# A minibinder for archaeal ribonuclease P protein component 4

The site on archaeal ribonuclease P protein component 4 posed a problem of mixed chemistry. Its helices displayed hydrophobic side chains among arginines and lysines, so a binder had to cover greasy surface while accommodating positive charge. All structures and binding effects here were computed, and experiments might show something different.

Target sequence: MAEKGGIRQIVYERIGILLSLSAAALRKGNEKRAKRYVFLARKLSTRYNCRLSPLERSKFCKGCGLPLVPGINAKVRLRKKAKAVEYICSCGRIVKMKYGKK

Starting binder sequence: QHLLSVRELKRLVRMGRRAFQNGDYETARSILSIALKEIEKKILVSENEDLPDVIEDANDIFLSVNKKMAQ

Folding the sequences together gives this model.
């Protein structure tokens, strides 16, 4: 049945929802709430030993604790030679997400 | 479309917690699944400052229930 994946699949589901709610909060201008939901998502990851994928890690800035929302607090830049997408947080940190080999 | 109040959401979470404490994991899972869906909808339209704590509590119990059921 659907028992494969067990608790980890459910944890990743909760993490994804929290990150989505975080971005929604930031779009409404509520930074405090946005930071809280990023914090809660990261807490679940640590507590259940569920490593975040590169996609999930690209959803927030470790420096300021905010979700990375393009057009609000993040700019997105394609780095073709590095085969990476960069998310540039307004706090100055850069989050890289590789999409290819090299 | 019909949103529950924050008070009603807290009550659902308490009911789920109580079922979990009594060992009725199927009931706890059902209640908390409903509660989480309603909380998530409420969060999108309400700035009530209790909601982050409410979803944290609901998630924690829900995950504990599912962990017990997987054993």
């Amino acid at each position: 049945m659907a028992e494969k994946g067990g608790i980890r699949q459910i944890v990743y589901e909760r993490i994804g929802i929290l990150l989505s709610l975080s971005a929604a909060a930031l779009r409404k201008g509520n930074e405090k709430r946005a930071k809280r939901y990023v914090f809660l998502a990261r807490k679940l990851s640590t507590r259940y030993n569920c490593r975040l994928s590169p996609l999930e890690r690209s959803k927030f800035c470790k420096g300021c604790g905010l979700p990375l929302v393009p057009g609000i607090n993040a700019k997105v830049r394609l780095r073709k030679k590095a085969k990476a997408v960069e998310y540039i947080c307004s706090c100055g940190r850069i989050v890289k997400m590789k999409y290819g080999k090299k | 479309q019909h949103l529950l109040s924050v008070r009603e959401l807290k009550r659902l979470v308490r009911m789920g917690r109580r079922a979990f404490q009594n060992g009725d994991y199927e009931t706890a899972r059902s209640i908390l699944s409903i509660a989480l869906k309603e909380i998530e909808k409420k969060i999108l339209v309400s700035e009530n400052e209790d909601l982050p704590d409410v979803i944290e509590d609901a998630n924690d119990i829900f995950l504990s229930v599912n962990k017990k059921m997987a054993q």

The binder met the site through its second and third helices and the loop between them, and served as the initial working design.

## The helical faces and the connecting loop

The short version for swapping glutamate 56 to tyrosine was likely no change in binding. In the third helix, Glu56 had formed salt bridges with target Arg36 and Lys43 and rested against Leu40. The ring lay against target Leu40, Lys43 and Leu44, so added packing may have offset the lost charge pairs. The swap was not kept.

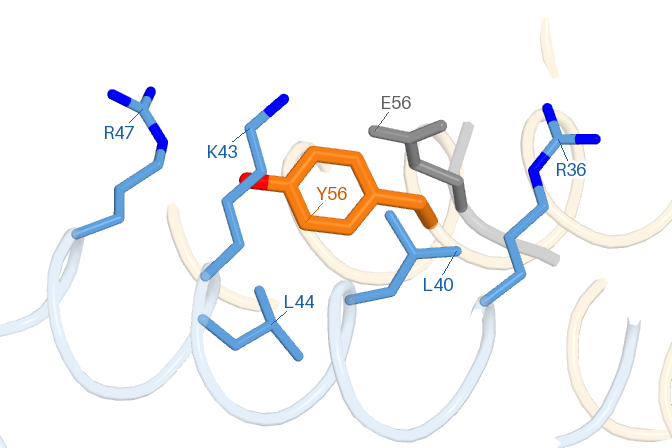
Glutamate 56 to tyrosine near target Arg36, Leu40, Lys43 and Leu44, with the old side chain gray, the new one orange and target residues blue. Each close-up shows one of several predicted models, with close polar atoms joined by dashes; the description keeps to bonds found in a majority of the models.

The next mutant combined leucine 36 to aspartate, serine 46 to aspartate, glutamate 47 to threonine and phenylalanine 62 to tyrosine. On this prediction, binding would be much weaker. Binder Leu36 and Phe62 had flanked target Arg14, while the loop residues had hydrogen-bonded to target Arg33 and Asn30. No reliable complex emerged, and no single swap could be blamed.

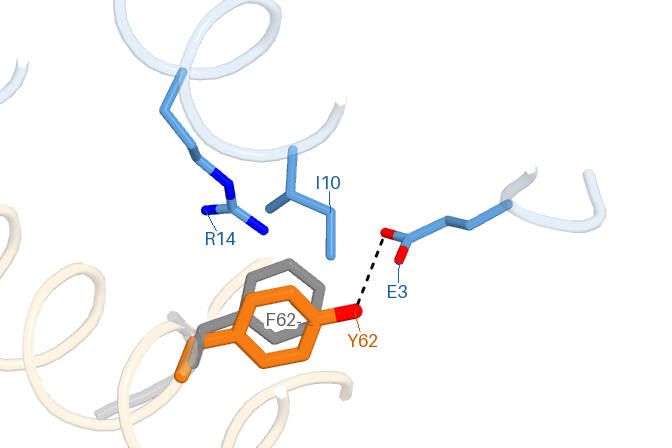
Phenylalanine 62 to tyrosine near target Ile10 and Arg14.

The predicted consequence of changing binder leucine 44 to valine was greatly weakened binding. This second-helix leucine had touched target Leu21, and its backbone had hydrogen-bonded to Lys28. Valine held no lasting contact, and neighboring Ile43 lost target Tyr37. A shorter side chain, branched near the backbone, probably could not seat this end of the helix.

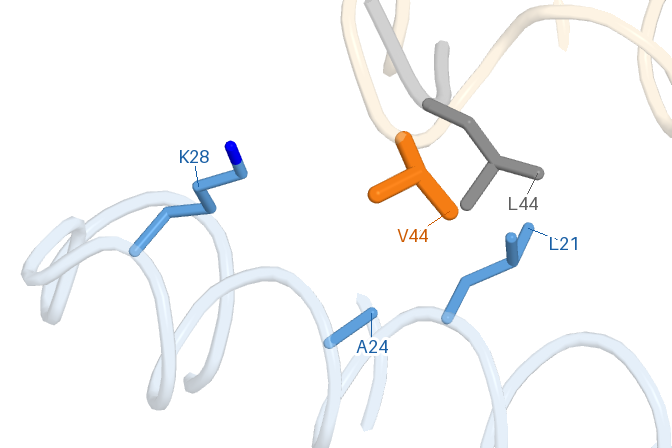
Binder leucine 44 to valine near target Leu21, Ala24 and Lys28.

Swapping aspartate 60 to tyrosine left predicted binding about the same. The third-helix aspartate had paired with target Arg47, whereas tyrosine leaned on that arginine and target Leu44. Aromatic packing again appeared to compensate for a salt bridge, and the working design retained Asp60.

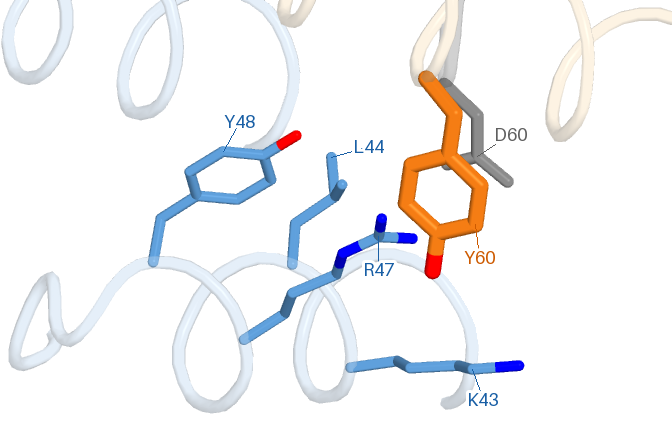
Aspartate 60 to tyrosine near target Leu44, Arg47 and Tyr48.

The mutant carrying isoleucine 55 to valine fell far below the working design in predicted binding. Ile55 had reached from the third helix to target Leu18, but valine only grazed Tyr37. Removing a single carbon seemingly left this hydrophobic patch underfilled.

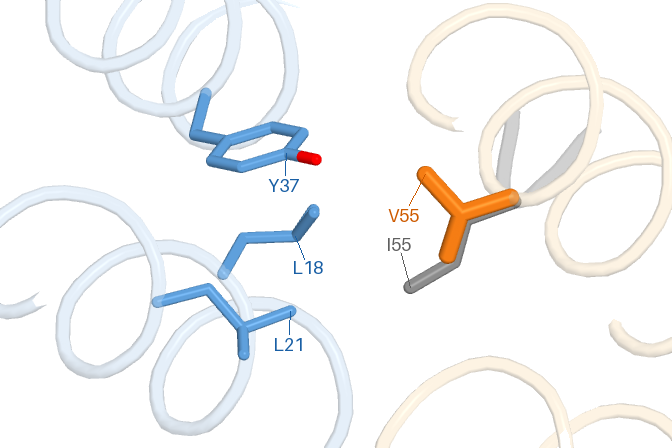
Isoleucine 55 to valine near target Leu18, Leu21 and Tyr37.

For binder leucine 44 to alanine, proline 52 to glycine, glutamate 56 to lysine and lysine 67 to threonine together, the short version was likely much worse binding. The binder adopted a different pose, with none of these positions steadily engaged. Lost packing on target Leu21 and Tyr37 could have contributed, as could a positive charge replacing the partner of target Arg36 and Lys43.

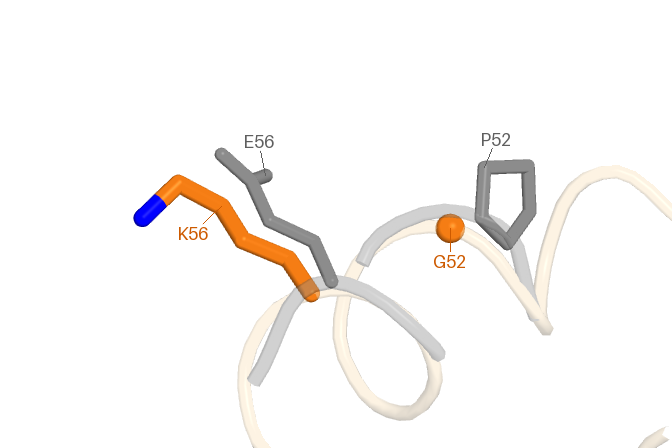
Proline 52 to glycine and glutamate 56 to lysine, with the old binder laid onto the new pose and no target residue close enough to draw.

Another mutant joined leucine 51 to alanine, glutamate 56 to serine, asparagine 59 to aspartate and phenylalanine 62 to leucine. On this prediction, binding would be far weaker. No dependable pose remained. The swaps removed the acid that had bridged target Arg36 and Lys43 and altered residues lying against Arg14, but their effects could not be separated.

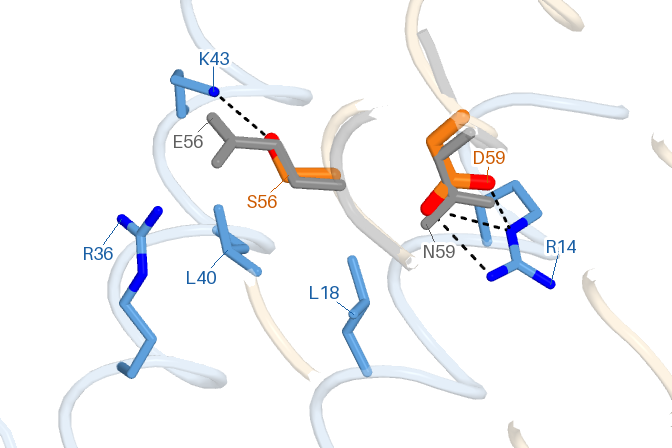
Glutamate 56 to serine and asparagine 59 to aspartate near target Arg14, Arg36 and Lys43.

## The third helix and its neighbors

The computed consequence of proline 52 to serine was strengthened binding. At the start of the third helix, serine preserved proline's packing against target Arg36 and Tyr37. The loop's contacts shifted: binder Glu49 and Asp50 engaged target Arg33 in place of Ser46 and Asn48, and Glu47 released target Asn30. A less constrained backbone may have let the loop settle more favorably. This mutant became the working design.

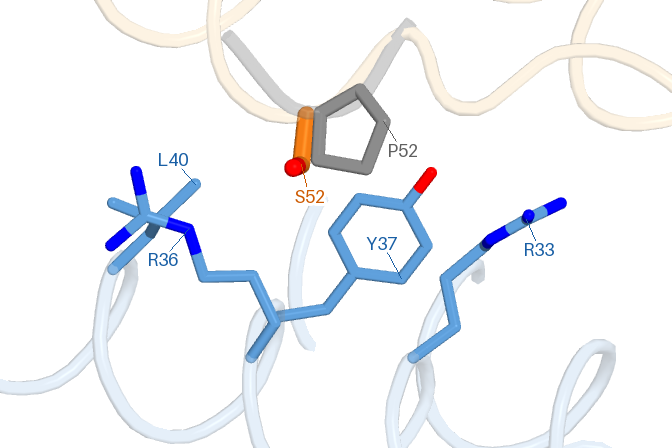
Proline 52 to serine near target Arg33, Arg36 and Tyr37.

Combining leucine 9 to isoleucine, valine 54 to leucine, glutamate 56 to tryptophan and serine 64 to alanine strengthened predicted binding. Tryptophan gave up glutamate's salt bridges and spread across target Leu40, Lys43, Leu44 and Arg47, whose long basic side chains offer nonpolar stems to a ring. Binder Ser52 gained a hydrogen bond to target Arg36, as did Asp60 to target Tyr48.

Positions 9 and 54 made no steady target contact, and position 64 only brushed Tyr48. Trp56 was therefore a plausible contributor, but it was never tested alone, and tyrosine there had brought no gain. All four swaps entered the working design.

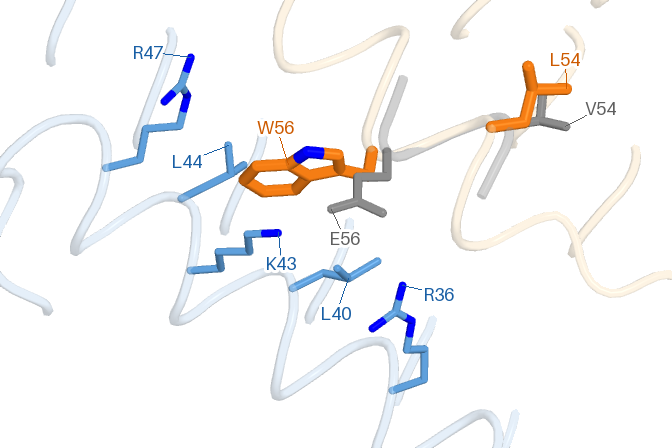
Glutamate 56 to tryptophan and valine 54 to leucine, with target Leu40, Lys43, Leu44 and Arg47.

A mutant with glutamate 47 to aspartate, serine 52 to tyrosine, asparagine 59 to aspartate and phenylalanine 62 to tyrosine greatly underperformed the working design in predicted binding. Tyr52 added packing on target Tyr37 and Leu40, and Asp59 formed a salt bridge with target Arg14. However, binder positions 52 and 53 lost their polar bonds to target Arg36, and Glu49 and Asp60 lost hydrogen bonds too. The new contacts apparently did not repay the disruption.

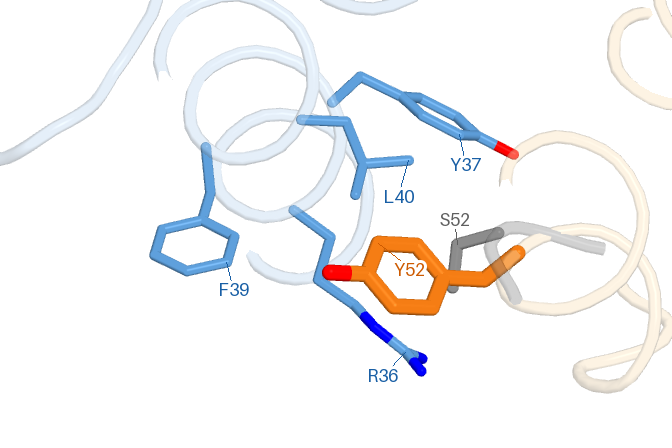
Serine 52 to tyrosine near target Arg36, Tyr37 and Leu40.

The short version for glutamate 47 to tyrosine, aspartate 53 to glutamine, phenylalanine 62 to leucine and alanine 64 to isoleucine was likely much poorer binding. The complex could not be placed with confidence. Neutralizing the partner of target Arg36 and removing the ring beside target Ile10 and Arg14 were possible causes, neither isolated.

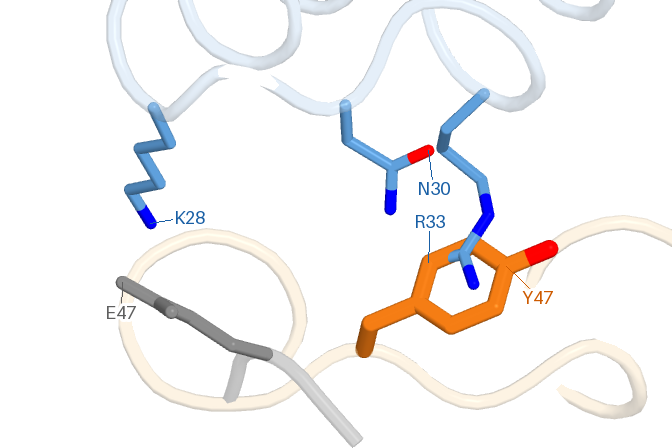
Glutamate 47 to tyrosine, laid onto the earlier pose, near target Lys28, Asn30 and Arg33.

## Around target Arg14, Arg33 and Arg47

Leucine 36 to alanine, glutamate 40 to aspartate, glutamate 49 to lysine and leucine 63 to phenylalanine came together. On this prediction, they would weaken binding severely. No credible pose was found. Binder Leu36, Glu40 and Leu63 had all contacted target Arg14, with Leu63 also nestled among target Ile10, Val11, Leu44 and Tyr48. Reshaping that cluster, or putting lysine near target Arg33, might have spoiled the fit.

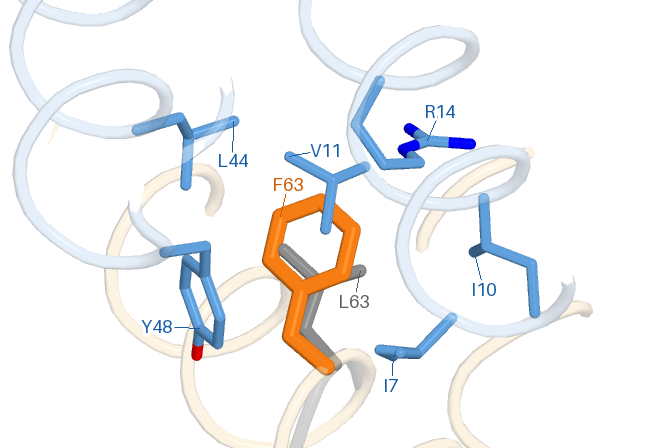
Leucine 63 to phenylalanine, laid onto the earlier pose, among target Ile10, Val11, Arg14, Leu44 and Tyr48.

The modelled consequence of returning serine 52 to proline was weakened binding. Proline touched target Arg33, Arg36 and Tyr37 but could not supply serine's hydrogen bond to Arg36. The loop's bonding shifted again, and distant binder Phe62 and Leu63 lost target Arg14, suggesting that this position influenced how the whole helix sat. Ser52 stayed.

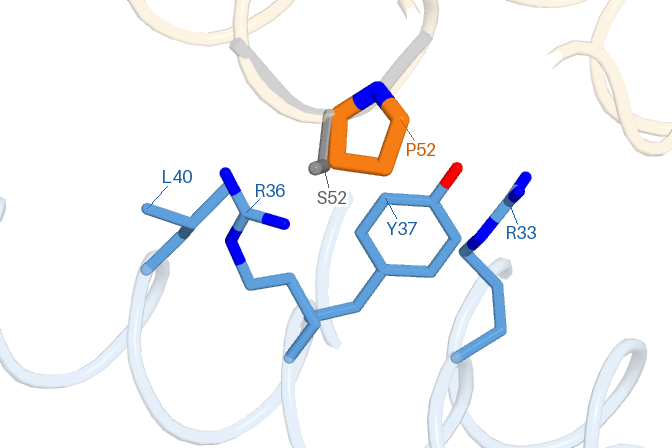
Serine 52 to proline near target Arg33, Arg36 and Tyr37.

Swapping glutamate 40 to aspartate alone sharply weakened predicted binding. From the second helix, Glu40 had formed a salt bridge with target Arg14 while lying against Ile17. Aspartate kept the charge yet yielded no trustworthy pose, which suggested that reach mattered. This swap could by itself have accounted for the loss in the earlier mutant containing it.

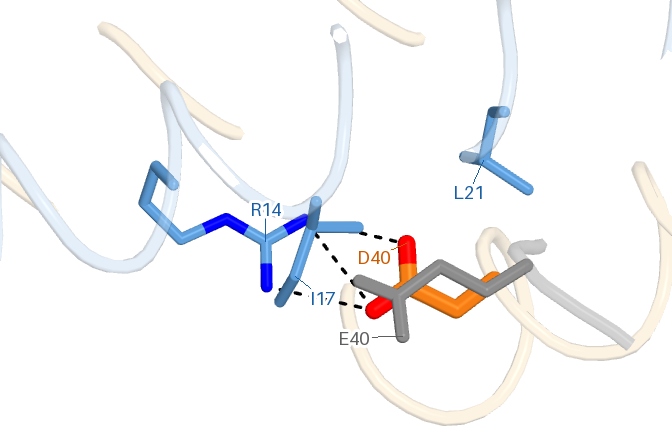
Glutamate 40 to aspartate near target Arg14, Ile17 and Leu21.

The mutant bearing glutamate 40 to threonine, isoleucine 55 to leucine, leucine 63 to valine and alanine 64 to leucine trailed the working design by far in predicted binding. Its placement was uncertain. Threonine lacked both the length and the charge that had served target Arg14, though altered packing at target Leu18 and around binder position 63 may also have contributed.

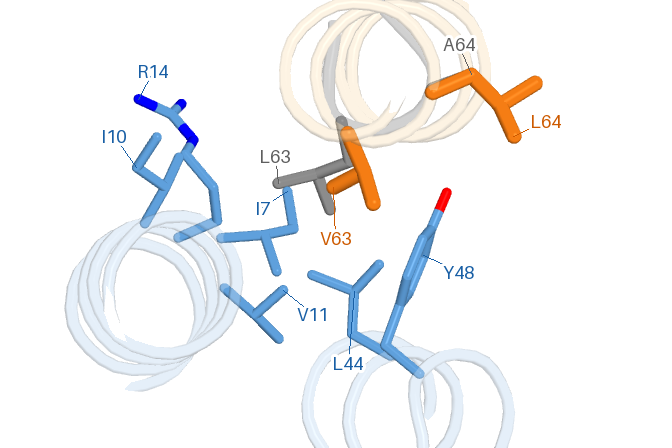
Leucine 63 to valine and alanine 64 to leucine, laid onto the earlier pose, near target Ile10, Val11, Leu44 and Tyr48.

For glutamate 47 to aspartate alone, the short version was likely worse binding. This loop residue went from skimming target Lys28 and Arg33 to skimming Asn30 and Arg33. Such faint contacts did not explain the loss.

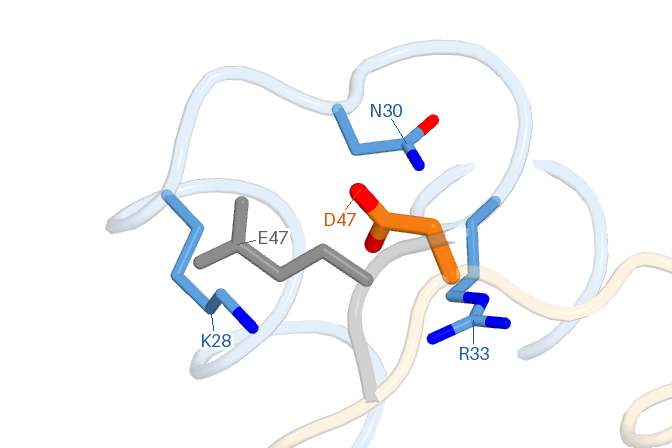
Glutamate 47 to aspartate near target Lys28, Asn30 and Arg33.

A further mutant held leucine 36 to valine, aspartate 53 to leucine, asparagine 59 to aspartate and aspartate 60 to histidine. On this prediction, binding would be much weaker. It had no convincing pose, perhaps because it removed the acids paired with target Arg36 and Arg47 while also changing the packing around target Arg14.

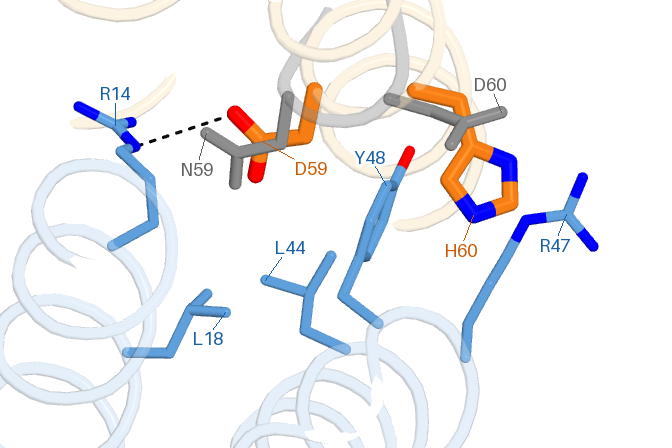
Aspartate 60 to histidine and asparagine 59 to aspartate near target Arg14, Arg47 and Tyr48.

The expected consequence of asparagine 59 to arginine was greatly weakened binding. Asn59 had lain against target Arg14 and hydrogen-bonded to it, and the mutant gave no reliable complex. A long cation beside that arginine probably brought both crowding and repulsion.

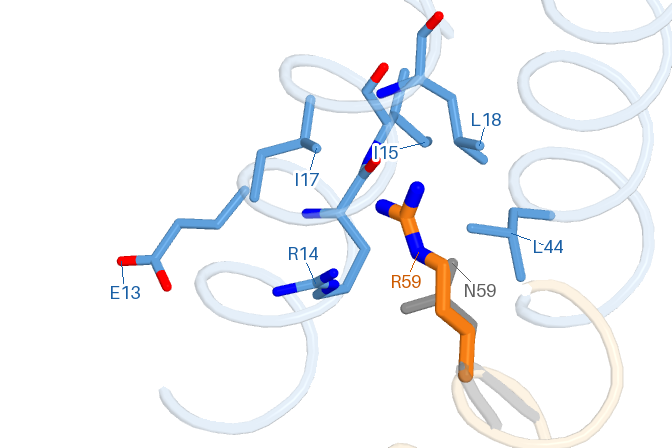
Asparagine 59 to arginine, laid onto the earlier pose, near target Arg14, Ile17 and Leu18.

Swapping aspartate 60 to valine weakened predicted binding. Valine still touched target Arg47 but lost the salt bridge and the hydrogen bonding to Tyr48, while binder Phe62 and Leu63 slipped off target Arg14. Unlike tyrosine in the starting design, valine may have offered too little surface to replace the polar contacts.

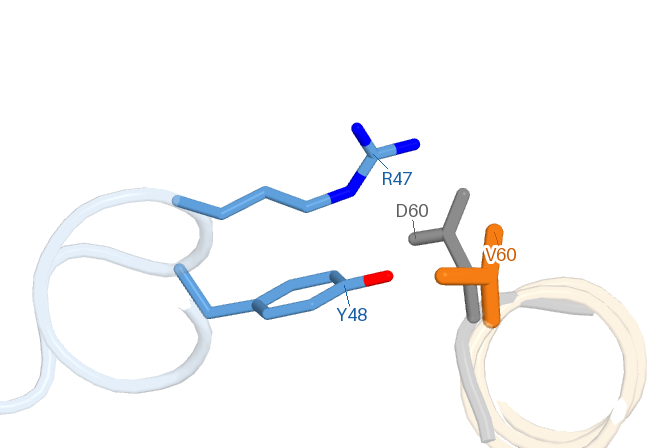
Aspartate 60 to valine near target Arg47 and Tyr48.

## What this target wants from a binder

The best design carried proline 52 to serine, leucine 9 to isoleucine, valine 54 to leucine, glutamate 56 to tryptophan and serine 64 to alanine. It was predicted to bind far better than the start, with a confidently modelled interface.

Final binder sequence: QHLLSVREIKRLVRMGRRAFQNGDYETARSILSIALKEIEKKILVSENEDLSDLIWDANDIFLAVNKKMAQ

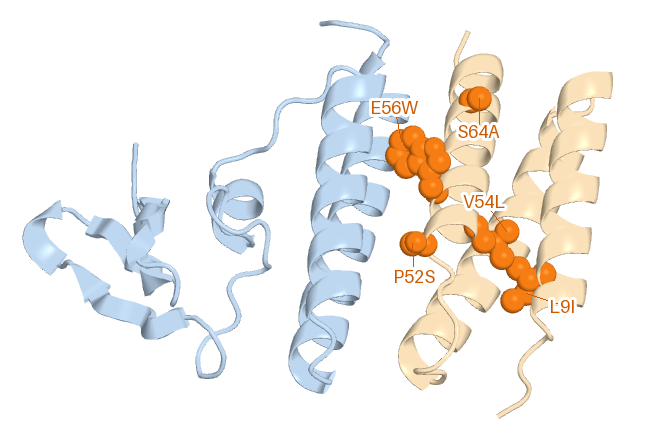
The whole final complex, with the target pale blue, the binder pale orange and side chains that differ from the start as orange spheres.

The predictions favored surrounding target Arg14 with a long acid at binder position 40 and a compact polar residue, asparagine, at 59. Binder Leu36, Phe62 and Leu63 completed that cluster, although none was varied alone. The patch at target Leu18 and Leu21 favored full-length hydrophobic side chains, binder Ile55 and Leu44.

Along the third helix, the predictions favored serine at 52 beside target Arg36, with Asp53 supplying a salt bridge. The best design laid tryptophan at 56 over target Leu40, Lys43, Leu44 and Arg47, and kept Asp60 against target Arg47 and Tyr48, where tyrosine had earlier been tolerated.

They argued against arginine at binder position 59, proline at 52 and valine at 60. They also warned against seemingly conservative shortening: valine at 44 or 55, and aspartate at 40 or 47.